Side-chain swaps in a minibinder against a DUF6036 domain-containing protein

The binder covered an exposed strand of the target, the turn that follows it, and neighbouring strand and loop residues. The target was a DUF6036 domain-containing protein from Verrucomicrobiota, possibly a single domain of it, and the binder was a 66-residue miniprotein. All structures and binding effects were computed rather than measured.

Target sequence: MTMDDVTLRVIDALNASGSAYMLVGSISSNLYGIPRSTKDADFVVQVEGDLSPAFYQRLGNDFEIEPQLKFETNTGRLKREMTFRGTPFTVELFRLSNDEFDQERFRRRVAVSLLGRQTFVPQPEDVIVMKLRWFREKDQPDIRNVMAVQRGKLDWQYIEGWCERLGKTNLMERIRNSVPKI

Starting binder sequence: QKTIRVPLDASFLVIDRDGKKIHLKTPDELQKYANEQLSKGYSFDLIAFDKNGRLLFATLVKPPNQ

This is the structural model for those sequences.
């Protein structure tokens, strides 16, 4: 069982549920940048309360479901945590929030083929902005790699506009200036 | 900077910076309220829950100067 296999199980369950969602975090940045190993799969789901019992039934007993939601006090996000039994692999299902950027990113999500499945991911500009917004040191290489790989394909006016609104212009420029000019 | 456990049936009482009591009836309402405060540059510094999952109070503060 690989992290890709775990991610596919969750994608299949979400697709069958009919809930709107997108795959976010390092897997989405890997799509647009330079792939790196991860033991986490992160999703944003449009749901009030929780996903249906049918969703969890489709996942089955291979997933250990955290019985309570978790609230991140610094980002204001609600999530359901799951672990694939007998592995270090974790899945986080974040509730889509009313936050203006979260709504914009979700509206802009795109369908892609990933691991032989149709799924949904943010646009590359939104991957960059989201990682700048709740920036951790481990996010710097991911942001830098998306900038480097996508280069002239990025809508920089969009990125700059949101960074200004979120107070992240200086951080964004520092990382942008660190990208090699090849 | 904390992740806290929230029962699905939790309700919350928030005491804002002015001492005003704000009742939040679901975890989704907590998320909505928190997003509004974070968008204004505030954060939750001290969060307490009772044994029934009610938020007893939160202190709103600006982000650190960094």
């Amino acid at each position: 069982m690989t992290m890709d296999d775990v991610t596919l199980r969750v994608i299949d369950a979400l697709n069958a549920s009919g809930s709107a969602y997108m795959l976010v975090g390092s897997i989405s940045s890997n799509l647009y940048g330079i792939p790196r190993s991860t033991k986490d799969a992160d999703f944003v789901v449009q749901v009030e309360g929780d996903l249906s019992p049918a969703f969890y039934q489709r996942l089955g007993n291979d997933f250990e479901i955290e019985p309570q939601l978790k609230f991140e006090t610094n980002t204001g996000r609600l999530k359901r945590e799951m672990t694939f039994r007998g592995t270090p692999f974790t899945v986080e299902l974040f509730r889509l929030s009313n936050d203006e950027f979260d709504q914009e990113r979700f509206r802009r999500r795109v369908a892609v083929s990933l691991l032989g499945r149709q799924t949904f991911v943010p646009q590359p500009e939104d991957v960059i902005v989201m990682k700048l917004r709740w920036f951790r040191e481990k996010d710097q290489p991911d942001i830098r790699n998306v900038m480097a790989v996508q280069r002239g394909k990025l809508d920089w006016q969009y990125i700059e506009g949101w960074c200004e609104r979120l107070g992240k212009t200086n951080l964004m420029e520092r990382i942008r200036n660190s990208v090699p000019k090849i | 900077q904390k992740t806290i456990r929230v029962p699905l049936d939790a309700s919350f009482l928030v005491i804002d910076r002015d001492g005003k009591k704000i009742h939040l009836k679901t975890p989704d309402e907590l998320q909505k309220y928190a997003n509004e405060q974070l968008s204004k540059g505030y954060s939750f510094d001290l969060i307490a829950f009772d044994k029934n999952g009610r938020l007893l109070f939160a202190t709103l503060v600006k982000p650190p100067n960094q």

The binder's first strand paired with the target's through backbone hydrogen bonds to L69, F71 and T73, while its helix lay against F71, L78 and the loop around S97. Each step tested one swap on the working design, the best obtained so far.

The first swap, Q31I, replaced a helix glutamine that rested on target L78 and S97 and hydrogen-bonded to the backbone of R95. The bottom line was much poorer predicted binding. No reliable pose emerged, but isoleucine cannot form that hydrogen bond, which probably mattered.

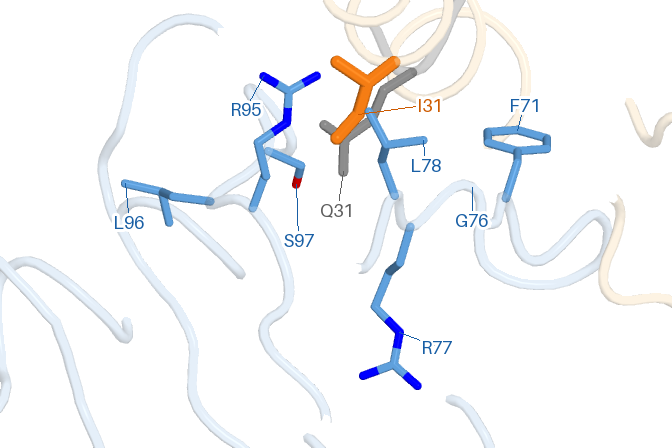
Q31I with target L78, R95 and S97, showing the old side chain in gray, the new one in orange and target residues in blue. The close-ups each come from a single predicted structure, whose polar contacts are dashed; the text follows the consensus of the predictions, so the two can differ.

L30V shortened a helix leucine that lay against target F71. Versus the working design, it was predicted to bind far worse. Its placement was uncertain. Valine has less reach and suits helices less well, and either could have weakened the packing around F71.

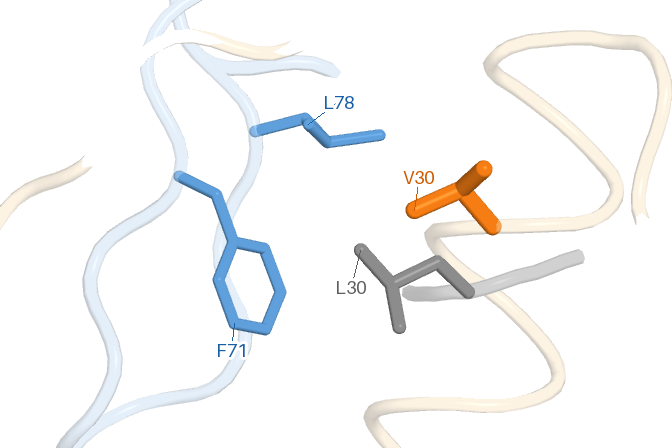
L30V with target F71 and L78.

V6L altered a first-strand residue whose backbone paired with target L69. The variant behaved in the model much like the working design and was not kept. Leucine preserved the pairing, added a backbone hydrogen bond involving target Q68 and touched L69 and F71. Binder Q1 and L8 each lost a contact, possibly cancelling the gain.

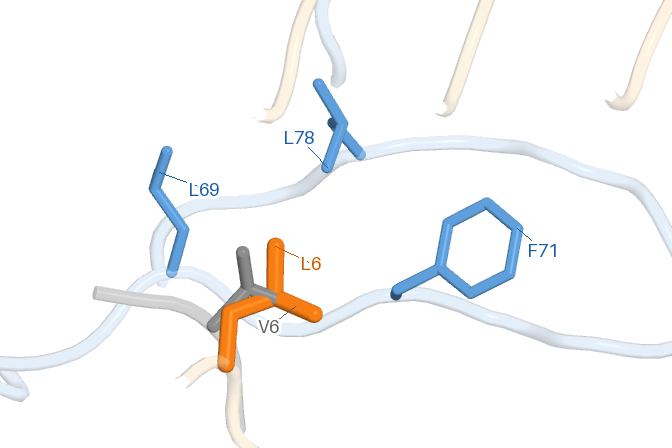
V6L with target L69, F71 and L78.

R5Y removed a first-strand arginine that formed a salt bridge with target E66 and lay along Q68 and the like-charged K70. The net result was poorer predicted binding. Tyrosine touched all three residues but formed no salt bridge, suggesting that packing could not replace a charge pair here.

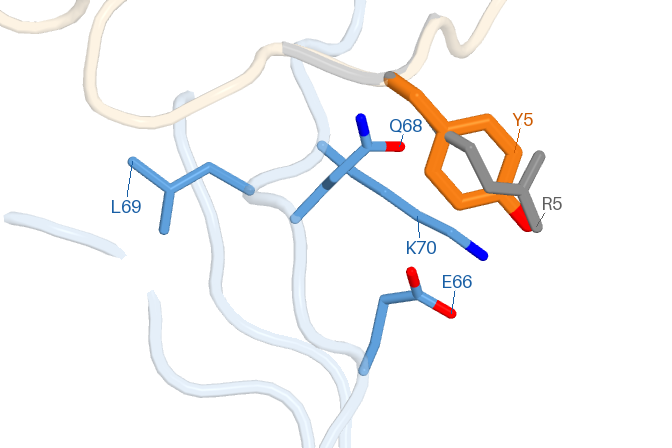
R5Y with target E66, Q68 and K70.

P7W replaced the proline just beyond the first strand, which touched target Q68. Compared with the working design, modelled binding was far worse. The variant had no dependable pose; the large indole ring may have been hard to fit beside the paired strands.

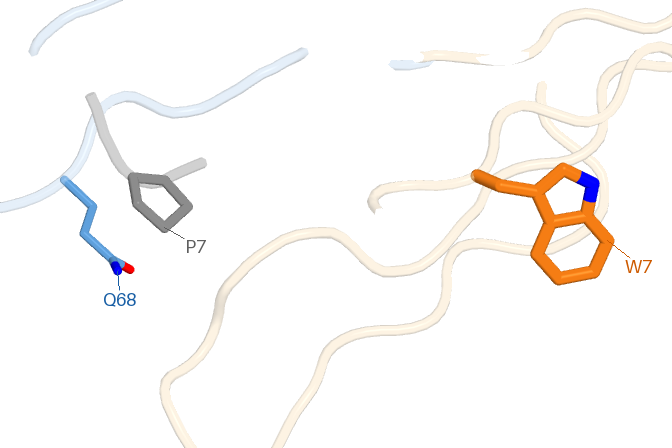
P7W with target Q68, the variant laid onto the earlier design's pose.

V6Y returned to the valine paired with target L69. This variant was predicted to be a weaker binder. Its position on the target was unresolved, though tyrosine was plausibly too large or too polar for a site that had accepted leucine.

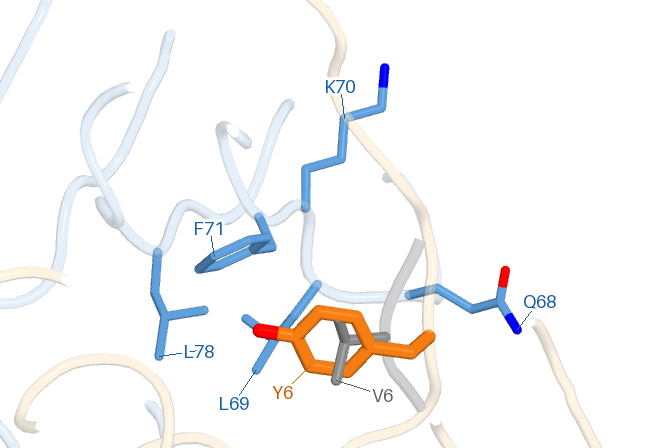
V6Y with target L69, F71 and L78.

Y42E changed a loop tyrosine that made no lasting contact with the target. The outcome was a large improvement in predicted binding, and the swap was carried forward. The glutamate made no lasting contact either. Elsewhere, binder S39 gained a hydrogen bond to target R133, Q31 gained one to the L78 backbone, and R5 settled against E66, while Q1 lost its bond to N74 and I4 left F71. An indirect effect of charge or loop shape was possible, but the contacts did not establish a cause.

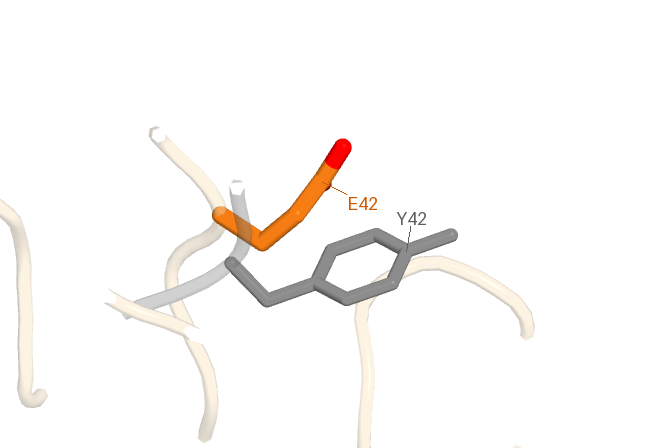
Y42E, with no target residue close enough to be drawn.

L46G removed a side chain on the binder's fourth strand that, in the new working design, touched target F71. Against that design, it was predicted to bind worse. Glycine lost the contact, and although binder I4 shifted from T73 to F71 and F57 reached T73, Q31 lost its bond to L78. The swap probably left a gap beside F71 and may have loosened the binder's sheet.

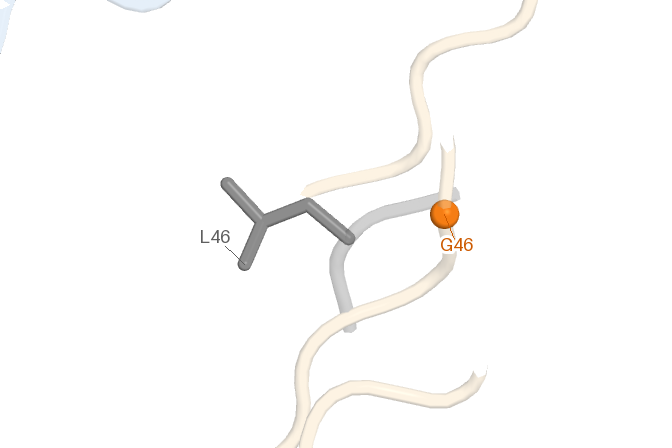
L46G, with the old binder laid onto the new pose and no target residue close enough to be drawn.

R5D reversed the charge of the arginine that bridged to target E66 and lay along Q68 and K70. The variant was computed to be an equivalent binder and was not adopted. Aspartate gave up E66 and formed a salt bridge with K70 instead. Taken with R5Y, this suggested that either charge could find a partner here, whereas a neutral ring could not.

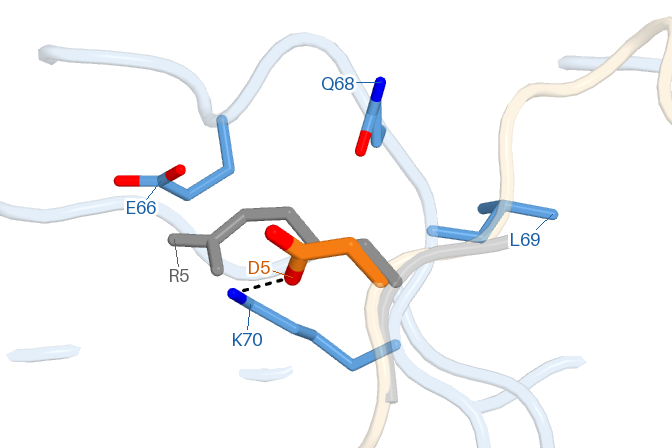
R5D with target E66, Q68 and K70.

V6A trimmed the valine whose backbone paired with target L69. The bottom line was a steep fall in predicted binding. The pairing survived and binder I4 regained F71, but R5 lost its packing on E66 and Q31 its bond to R95. With the leucine and tyrosine results, this pointed to a need for medium-sized hydrophobic bulk, perhaps to support the strand.

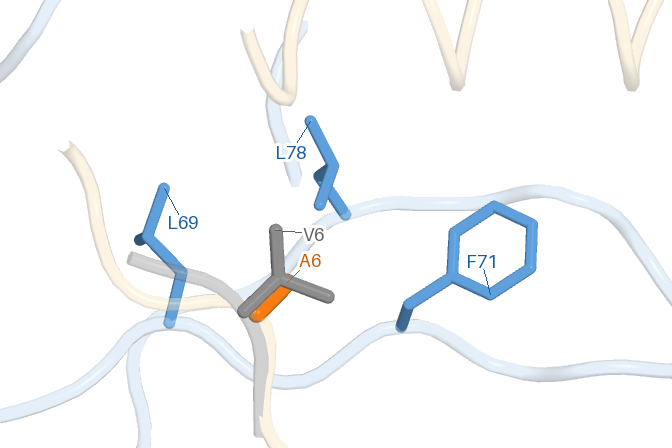
V6A with target L69, F71 and L78.

K2E reversed a charge near the binder's N terminus, where the backbone hydrogen-bonded to target T73. Versus the working design, it was expected to bind about equally well, and lysine stayed. Glutamate made the same bonds, as would be likely for a contact that relies on the main chain.

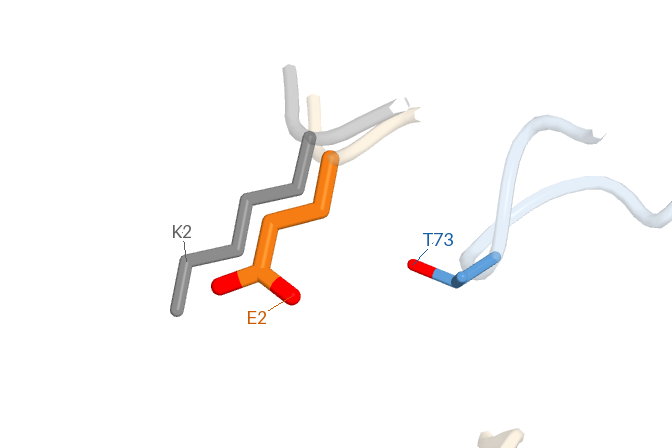
K2E with target T73.

P64D replaced a proline near the binder's C terminus that rested on target N74 and W134. The variant emerged as an improved binder in the prediction and became the working design. Aspartate let go of W134 but stayed against N74 and hydrogen-bonded to it. Binder L38 also reached N74, while P27 lost L78. A polar, negatively charged side chain probably suited this asparagine-bearing turn better than proline.

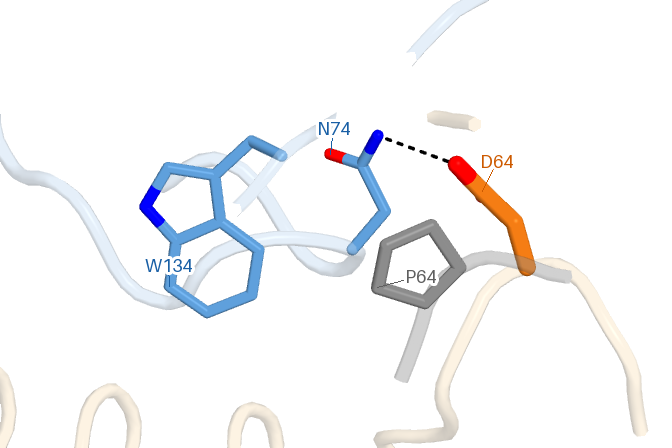
P64D with target N74 and W134.

N35Q lengthened a helix asparagine that hydrogen-bonded to target S97 and the backbone of T75 and G76. The result was better predicted binding, and the swap was retained. Glutamine traded the backbone bonds for packing on G76, kept S97 and gained a hydrogen bond to D102; binder P27 also picked up L69. The extra methylene apparently let the amide span S97 and D102.

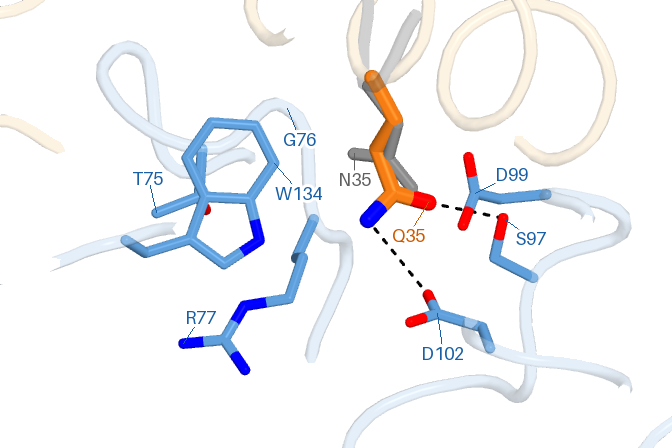
N35Q with target G76, S97 and D102.

D64E extended the aspartate that touched and hydrogen-bonded to target N74. Relative to the working design, modelled binding was about the same, so aspartate remained. Glutamate touched N74 without the hydrogen bond. The earlier gain may therefore have owed more to negative charge, or to removing proline, than to that bond.

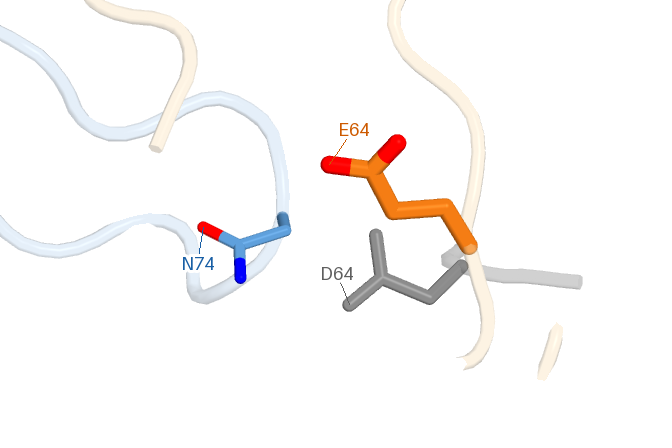
D64E with target N74.

P7S again changed the proline beside target Q68. The variant was predicted to be a comparable binder and was not taken forward. Serine hydrogen-bonded to Q68, while binder R5 and P27 lost their packing on E66 and L69. Proline thus appeared dispensable, and the tryptophan result more likely reflected size.

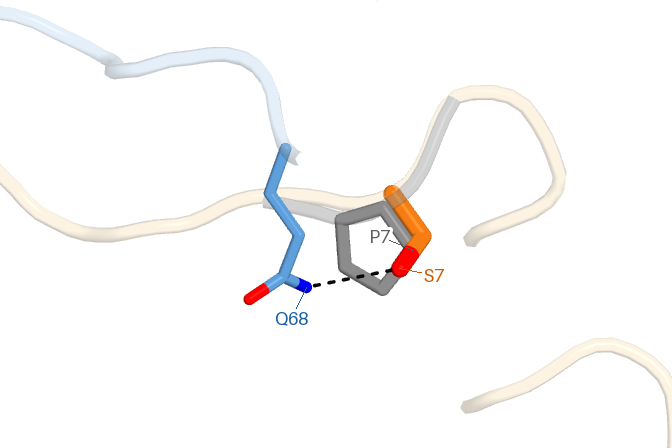
P7S with target Q68.

K2R exchanged one basic residue for another where the backbone bonded to target T73. In sum, predicted binding was essentially unaffected, and the working design stood. The T73 bonds persisted, while binder Q35 gained a contact with W134 and P27 lost L69. As with K2E, the side chain seemed to matter little.

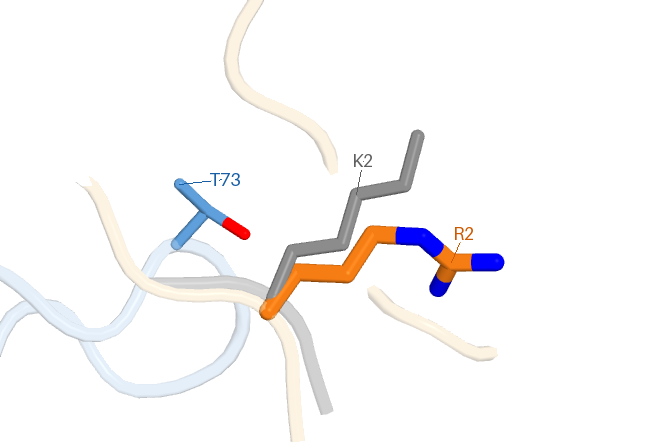
K2R with target T73.

The best design overall combined Y42E, P64D and N35Q. It had a confidently modelled interface and was predicted to bind far better than the starting binder.

Final binder sequence: QKTIRVPLDASFLVIDRDGKKIHLKTPDELQKYAQEQLSKGESFDLIAFDKNGRLLFATLVKPDNQ

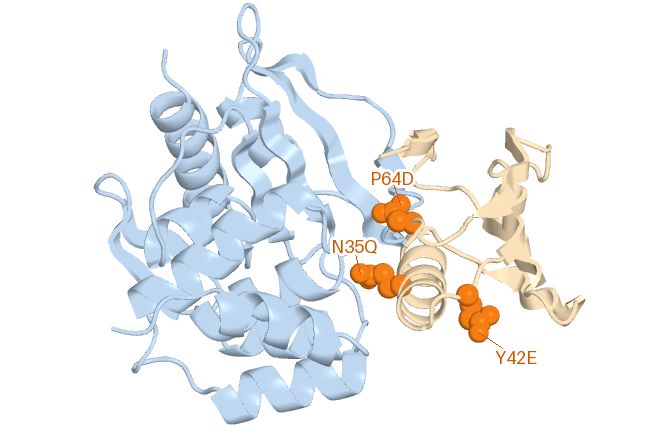
The final complex, with the target in pale blue, the binder in pale orange and side chains that differ from the start as orange spheres.

Overall, the predictions favored a binder strand whose positions 2, 4 and 6 paired with target T73, F71 and L69, together with hydrophobic cover of F71 from leucines 30 and 46. Position 6 did best with valine or leucine, position 5 with a charge able to pair with E66 or K70, and position 7 with proline or serine. Position 2 tolerated either charge.

On the polar side of the interface, the predictions favored glutamine at binder position 31 for the target's L78 and R95 backbone, glutamine at 35 for S97 and D102, and an acidic residue at 64 beside N74. Glutamate was preferred to tyrosine at 42, away from direct contact. The changes to avoid, by the same predictions, were shrinking residues 6, 30 or 46, placing large aromatics at 5, 6 or 7, and replacing the amide at 31 with a branched hydrophobic side chain.